Student: How does this minibinder sit on its target, the ribosomal-protein-alanine N-acetyltransferase of Paenibacillus sp. UNC496MF?

Target: MFTLATARLELVPAHSGLSPDYSPYVQERKHIVRHLAKVKADPDELGWGVWLVVDRAANEVVGDIGFKGKPAEARTVEAGFGFLPAARNQGFATESVRALMEWAFATGRVDAVTAECLVDNQASARVLEKLGMTRTGSNAEMVYWALAAPTGNPAAT

Starting design: SIYSLSWEALEELFSELAEEIAEELEKLAKNPAKRRARRYFVAVFSRIFRRYRAVRERARGGEDPEKTRRELAELVEELSRLLFRLEYA

Tutor: Its third helix lays Phe84 and Tyr88 against the target's strands. The first helix forms salt bridges with target Lys30 and Arg34, and the second rests Tyr40 on target Glu141 and Met142. All structures and outcomes here are computed predictions, untested by experiment.

Student: What about isoleucine in place of Tyr40, with leucine in place of Tyr88?

Tutor: Predicted affinity falls sharply, so the start remains the running best. The binder has no reliable placement. Losing aromatic packing and Tyr88's hydrogen bond to target Asp64 may be why, though neither mutation can be singled out.

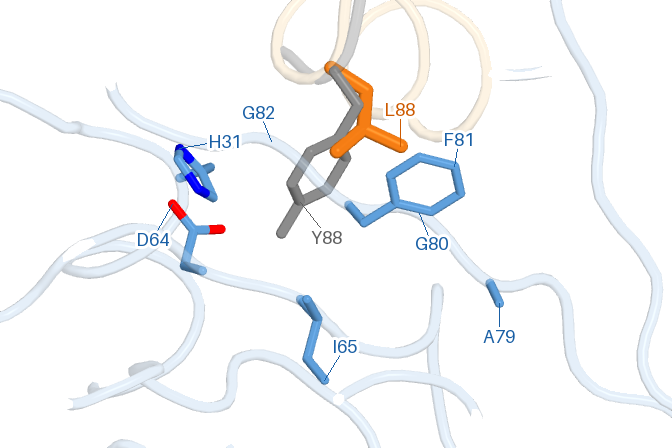
Leucine (orange) in place of Tyr88 (gray), overlaid on the earlier pose, with target Asp64 and Phe81 in blue. These views use one predicted model apiece and draw its polar contacts as dashes; the text goes by what most predictions agree on, which may be fewer bonds.

Student: And aspartate in place of Glu23, in the first helix?

Tutor: The ranking is essentially unchanged, and glutamate stays. The shorter acid makes the same salt bridge to target Lys30.

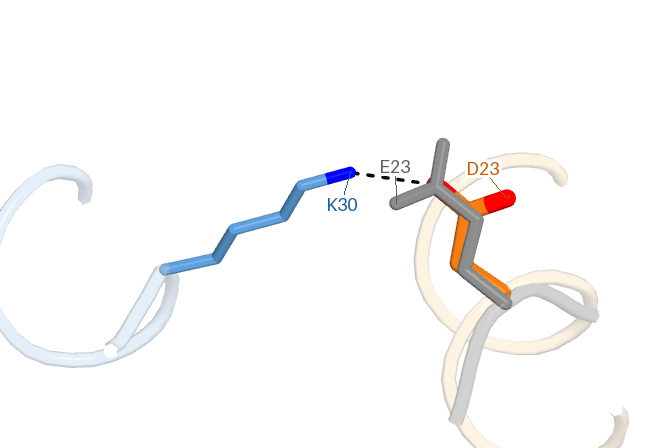
Aspartate in place of Glu23, with target Lys30.

Student: How about tyrosine in place of Glu20, with glutamine in place of Glu23?

Tutor: This design ranks higher and becomes the running best. Both first-helix salt bridges go, but Tyr20 lies against target Lys30 and hydrogen-bonds to its backbone, while Gln23 finds no lasting partner. Binder Arg81 also pairs with target Glu116. The two mutations' contributions cannot be separated.

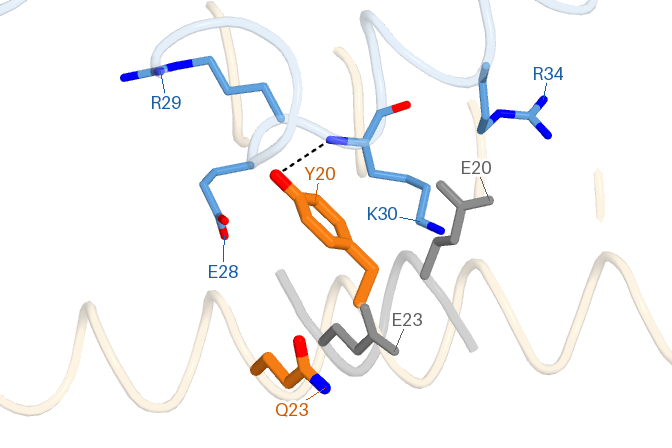
Tyrosine in place of Glu20 and glutamine in place of Glu23, with target Lys30 and Arg34.

Student: What does glycine in place of Tyr40 do?

Tutor: It is predicted to diminish binding, so tyrosine stays. The ring covers target Glu141 and Met142, whereas glycine only grazes Glu141 and may also loosen the second helix.

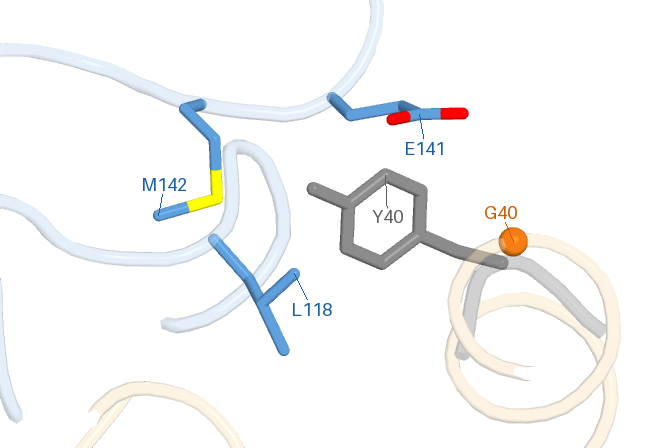
Glycine in place of Tyr40, with target Glu141 and Met142.

Student: And glycine in place of Glu87, near the third helix's end?

Tutor: Predicted affinity rises, and the mutation joins the running best. Glutamate leans on target His31, which glycine scarcely reaches. Meanwhile binder Tyr20 gains packing with target Val33 and Arg34, so removing the side chain may let the binder settle differently.

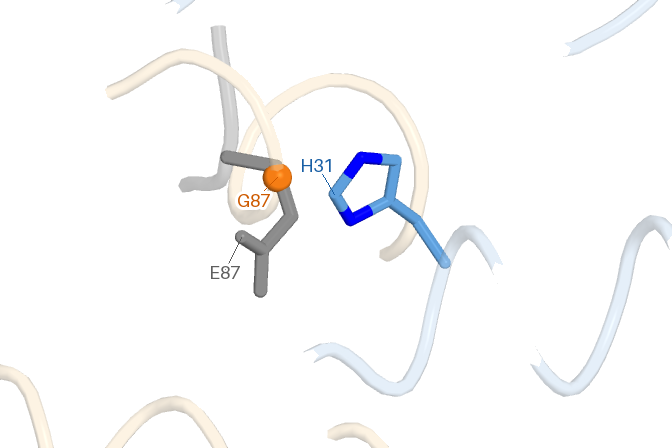
Glycine in place of Glu87, with target His31.

Student: What happens with aspartate in place of Tyr88?

Tutor: The design ranks far lower and is dropped. No convincing complex emerges. Tyrosine fits against target His31, Asp64, Gly80 and Phe81; aspartate probably leaves that space unfilled and repels Asp64.

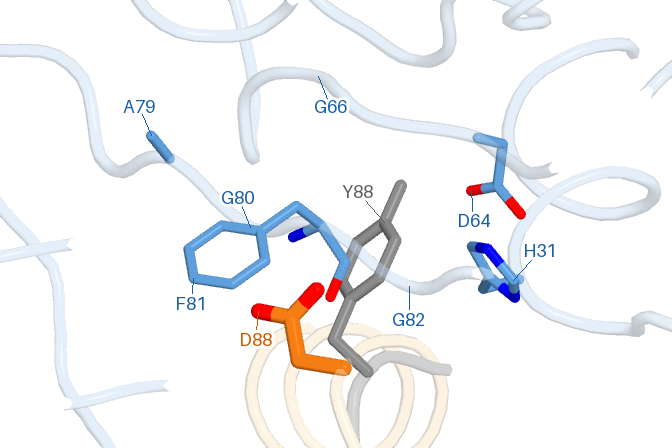
Aspartate in place of Tyr88, overlaid on the earlier pose, with target His31, Asp64 and Phe81.

Student: What about glutamine in place of Phe84?

Tutor: It underperforms badly in silico, so phenylalanine stays. The ring spans target Phe67, Lys68, Glu78 and Ala79, while glutamine keeps only Lys68. A flexible polar side chain seems a poor substitute for that broad nonpolar face.

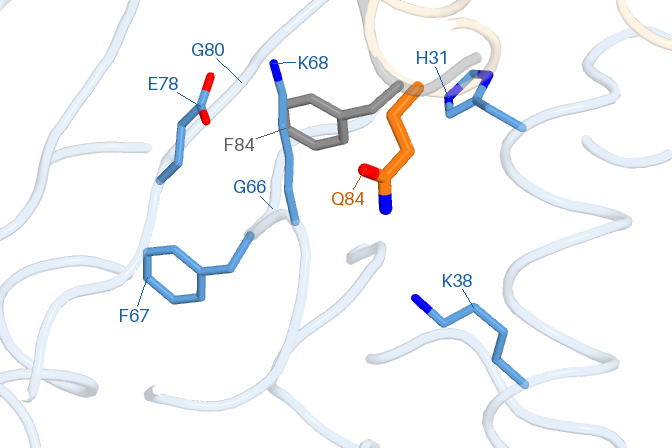
Glutamine in place of Phe84, with target Phe67, Lys68 and Glu78.

Student: And glutamine in place of Tyr20, with histidine in place of Tyr88?

Tutor: Predicted affinity falls, and neither is kept. Gln20 holds target Lys30 but loses Val33 and Arg34. His88 still hydrogen-bonds to target Asp64, while trading Gly80 for Gly82. Smaller side chains may pack less well, but either mutation could be responsible.

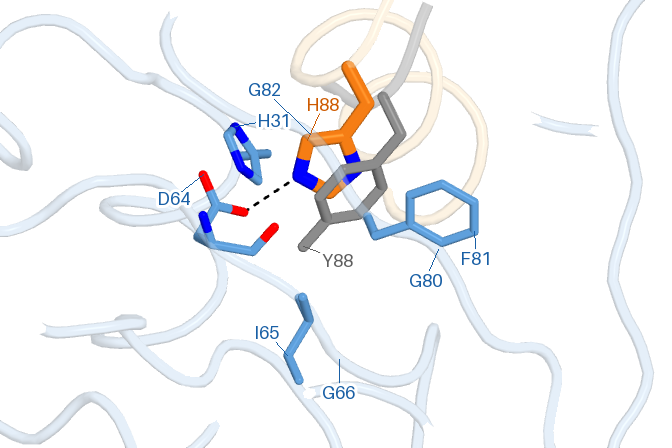
Histidine in place of Tyr88, with target Asp64, Gly80 and Gly82.

Student: How does tryptophan in place of Tyr88 fare?

Tutor: It outperforms the running best in silico and is carried forward. Trp88 hydrogen-bonds to both the side chain and backbone of target Asp64, and extends the packing to target Val50 and Ile65 through Lys68. The larger ring plausibly fills the site more fully while still offering a hydrogen-bond donor.

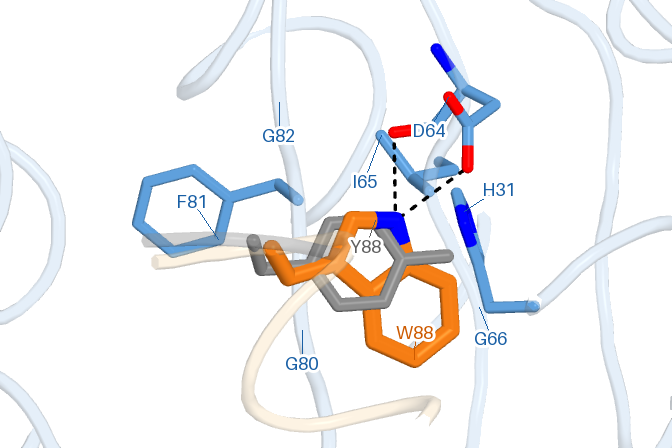
Tryptophan in place of Tyr88, with target Asp64, Ile65 and Gly66.

Student: What about aspartate in place of Tyr20?

Tutor: That ranks lower, so tyrosine stays. Aspartate still touches target Lys30 and gains a salt bridge to Arg34, but loses Val33. Covering this target helix appears to matter more than matching its charge.

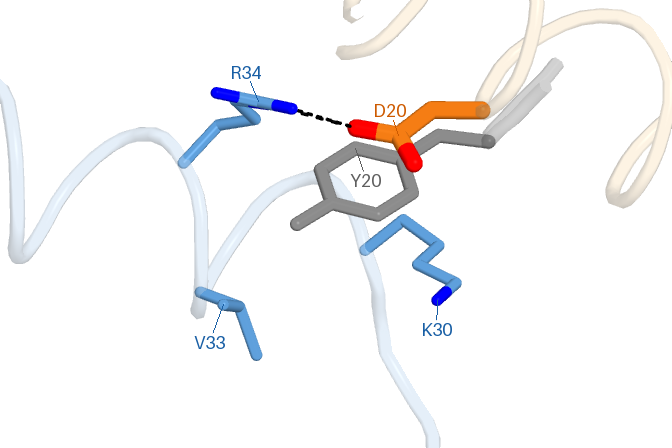
Aspartate in place of Tyr20, with target Lys30, Val33 and Arg34.

Student: And methionine in place of Leu83, in the third helix?

Tutor: Predicted affinity falls steeply, and leucine remains. Both side chains nestle against target Lys30, His31 and Arg34, so the local contacts don't explain it. Elsewhere, binder Tyr20 loses target Val33 and binder Glu24 loses target Lys30, suggesting a disturbed first helix.

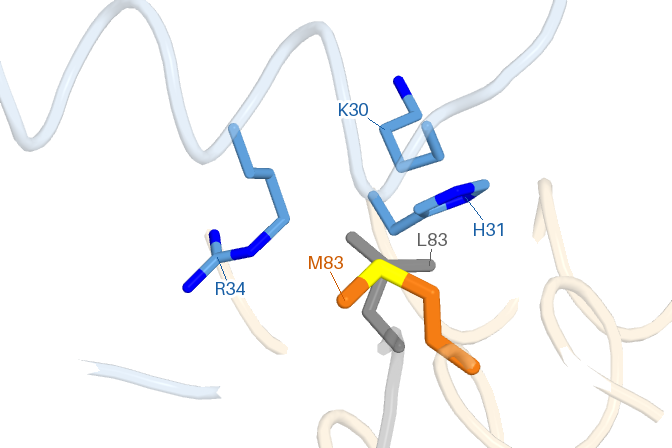
Methionine in place of Leu83, with target Lys30, His31 and Arg34.

Student: What does arginine in place of Leu83 do?

Tutor: It is predicted to diminish binding greatly and is discarded. The binder's placement becomes uncertain. Arginine would bring length and positive charge to where leucine meets target Lys30 and Arg34, probably causing crowding and repulsion.

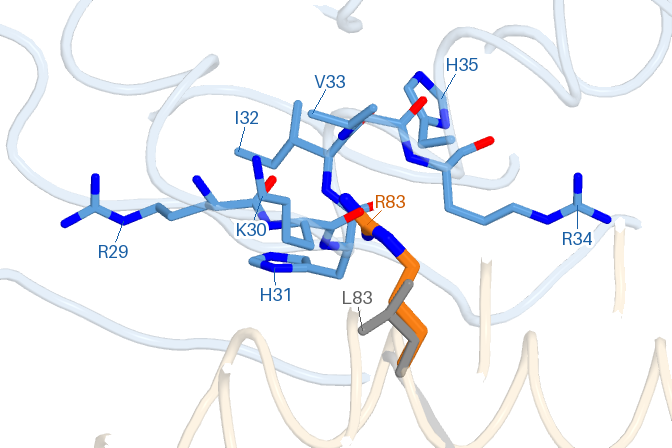
Arginine in place of Leu83, overlaid on the earlier pose, with target Lys30, His31 and Arg34.

Student: And phenylalanine in place of Leu83?

Tutor: This design ranks far lower, with no dependable bound arrangement, so leucine stays. Taken with methionine and arginine, it suggests that this spot on the target helix needs leucine's compact, branched shape, and that hydrophobicity alone is insufficient.

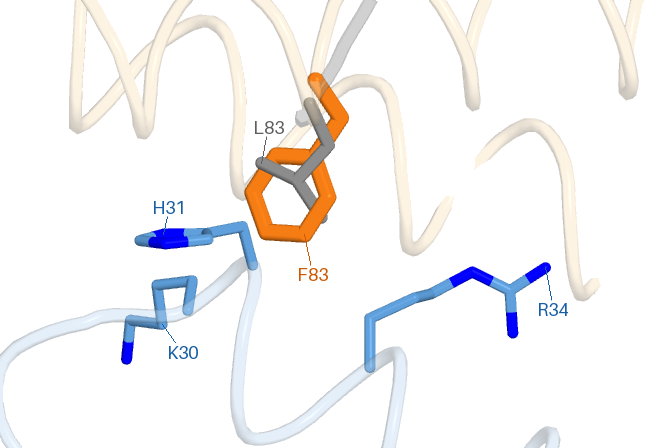
Phenylalanine in place of Leu83, with target Lys30, His31 and Arg34.

Student: How about glycine in place of Ser80?

Tutor: It underperforms in silico and is left behind. Serine hydrogen-bonds to target Arg34 in the running best, while glycine makes no persistent contact. The lost bond, or a more flexible third helix, could explain the drop.

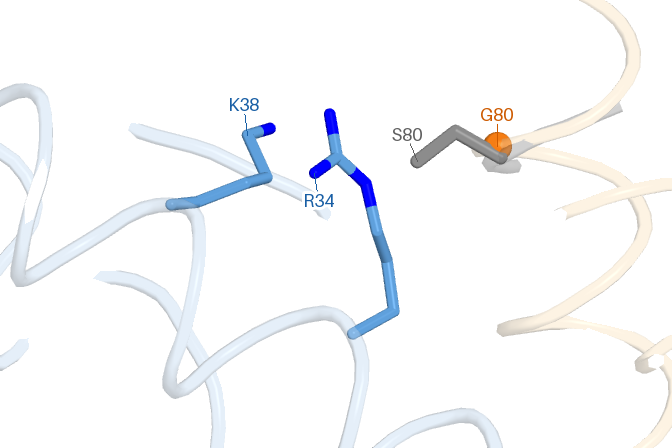
Glycine in place of Ser80, with target Arg34 and Lys38.

Student: What about serine in place of Arg81, with alanine in place of Gly87?

Tutor: Predicted affinity falls a long way, and neither is adopted. Arg81, though close to the like charge of target Lys68, forms salt bridges with target Glu78 and Glu116, which serine gives up. Ala87 restores packing against target His31, possibly shifting the binder. Either change, or both, could account for the loss.

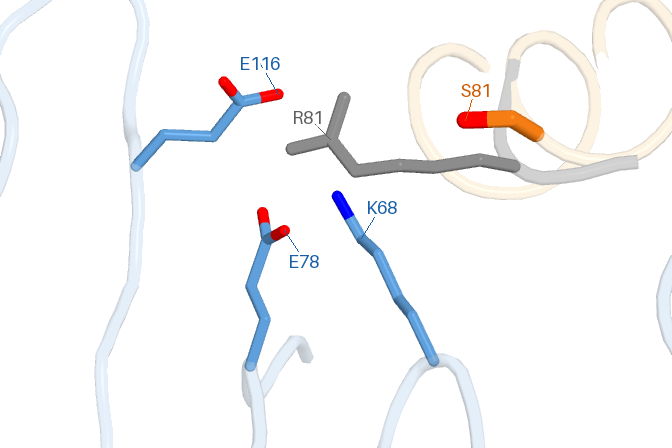
Serine in place of Arg81, with target Lys68, Glu78 and Glu116.

Student: Which design is best overall?

Tutor: The one with tyrosine in place of Glu20, glutamine in place of Glu23, glycine in place of Glu87 and tryptophan in place of Tyr88. It ranks far higher than the start, and its interface is confidently predicted.

Final design: SIYSLSWEALEELFSELAEYIAQELEKLAKNPAKRRARRYFVAVFSRIFRRYRAVRERARGGEDPEKTRRELAELVEELSRLLFRLGWA

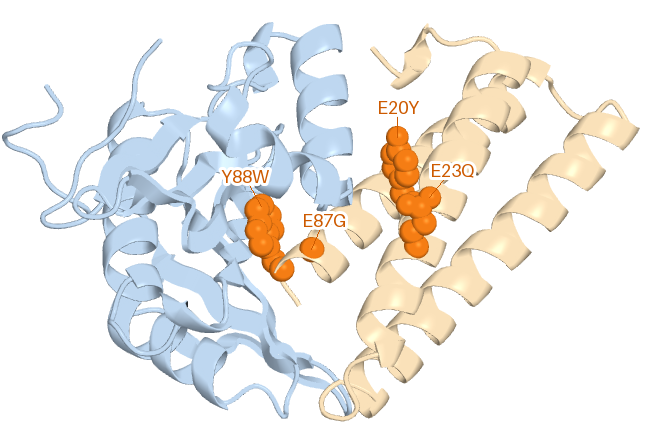
The final complex, with the target pale blue, the binder pale orange and side chains that differ from the start as orange spheres.

Student: So what does this target want from a binder?

Tutor: The predictions favor an interface centred on the binder's third helix: a large aromatic at 88 that can hydrogen-bond to target Asp64, phenylalanine at 84, and leucine at 83 against the target helix. Serine at 80 offers a hydrogen bond, and glycine is preferred to glutamate at 87. Arginine at 81 seems to suit the nearby target acids, though it is never changed alone. On the other helices, tyrosines at 20 and 40 add broad packing.

The predictions disfavor aspartate at 20 or 88, glutamine at 84, glycine at 40 or 80, and longer or bulkier side chains at 83. Beside target Lys30 and Arg34, they appear to reward a close fit more than an extra salt bridge.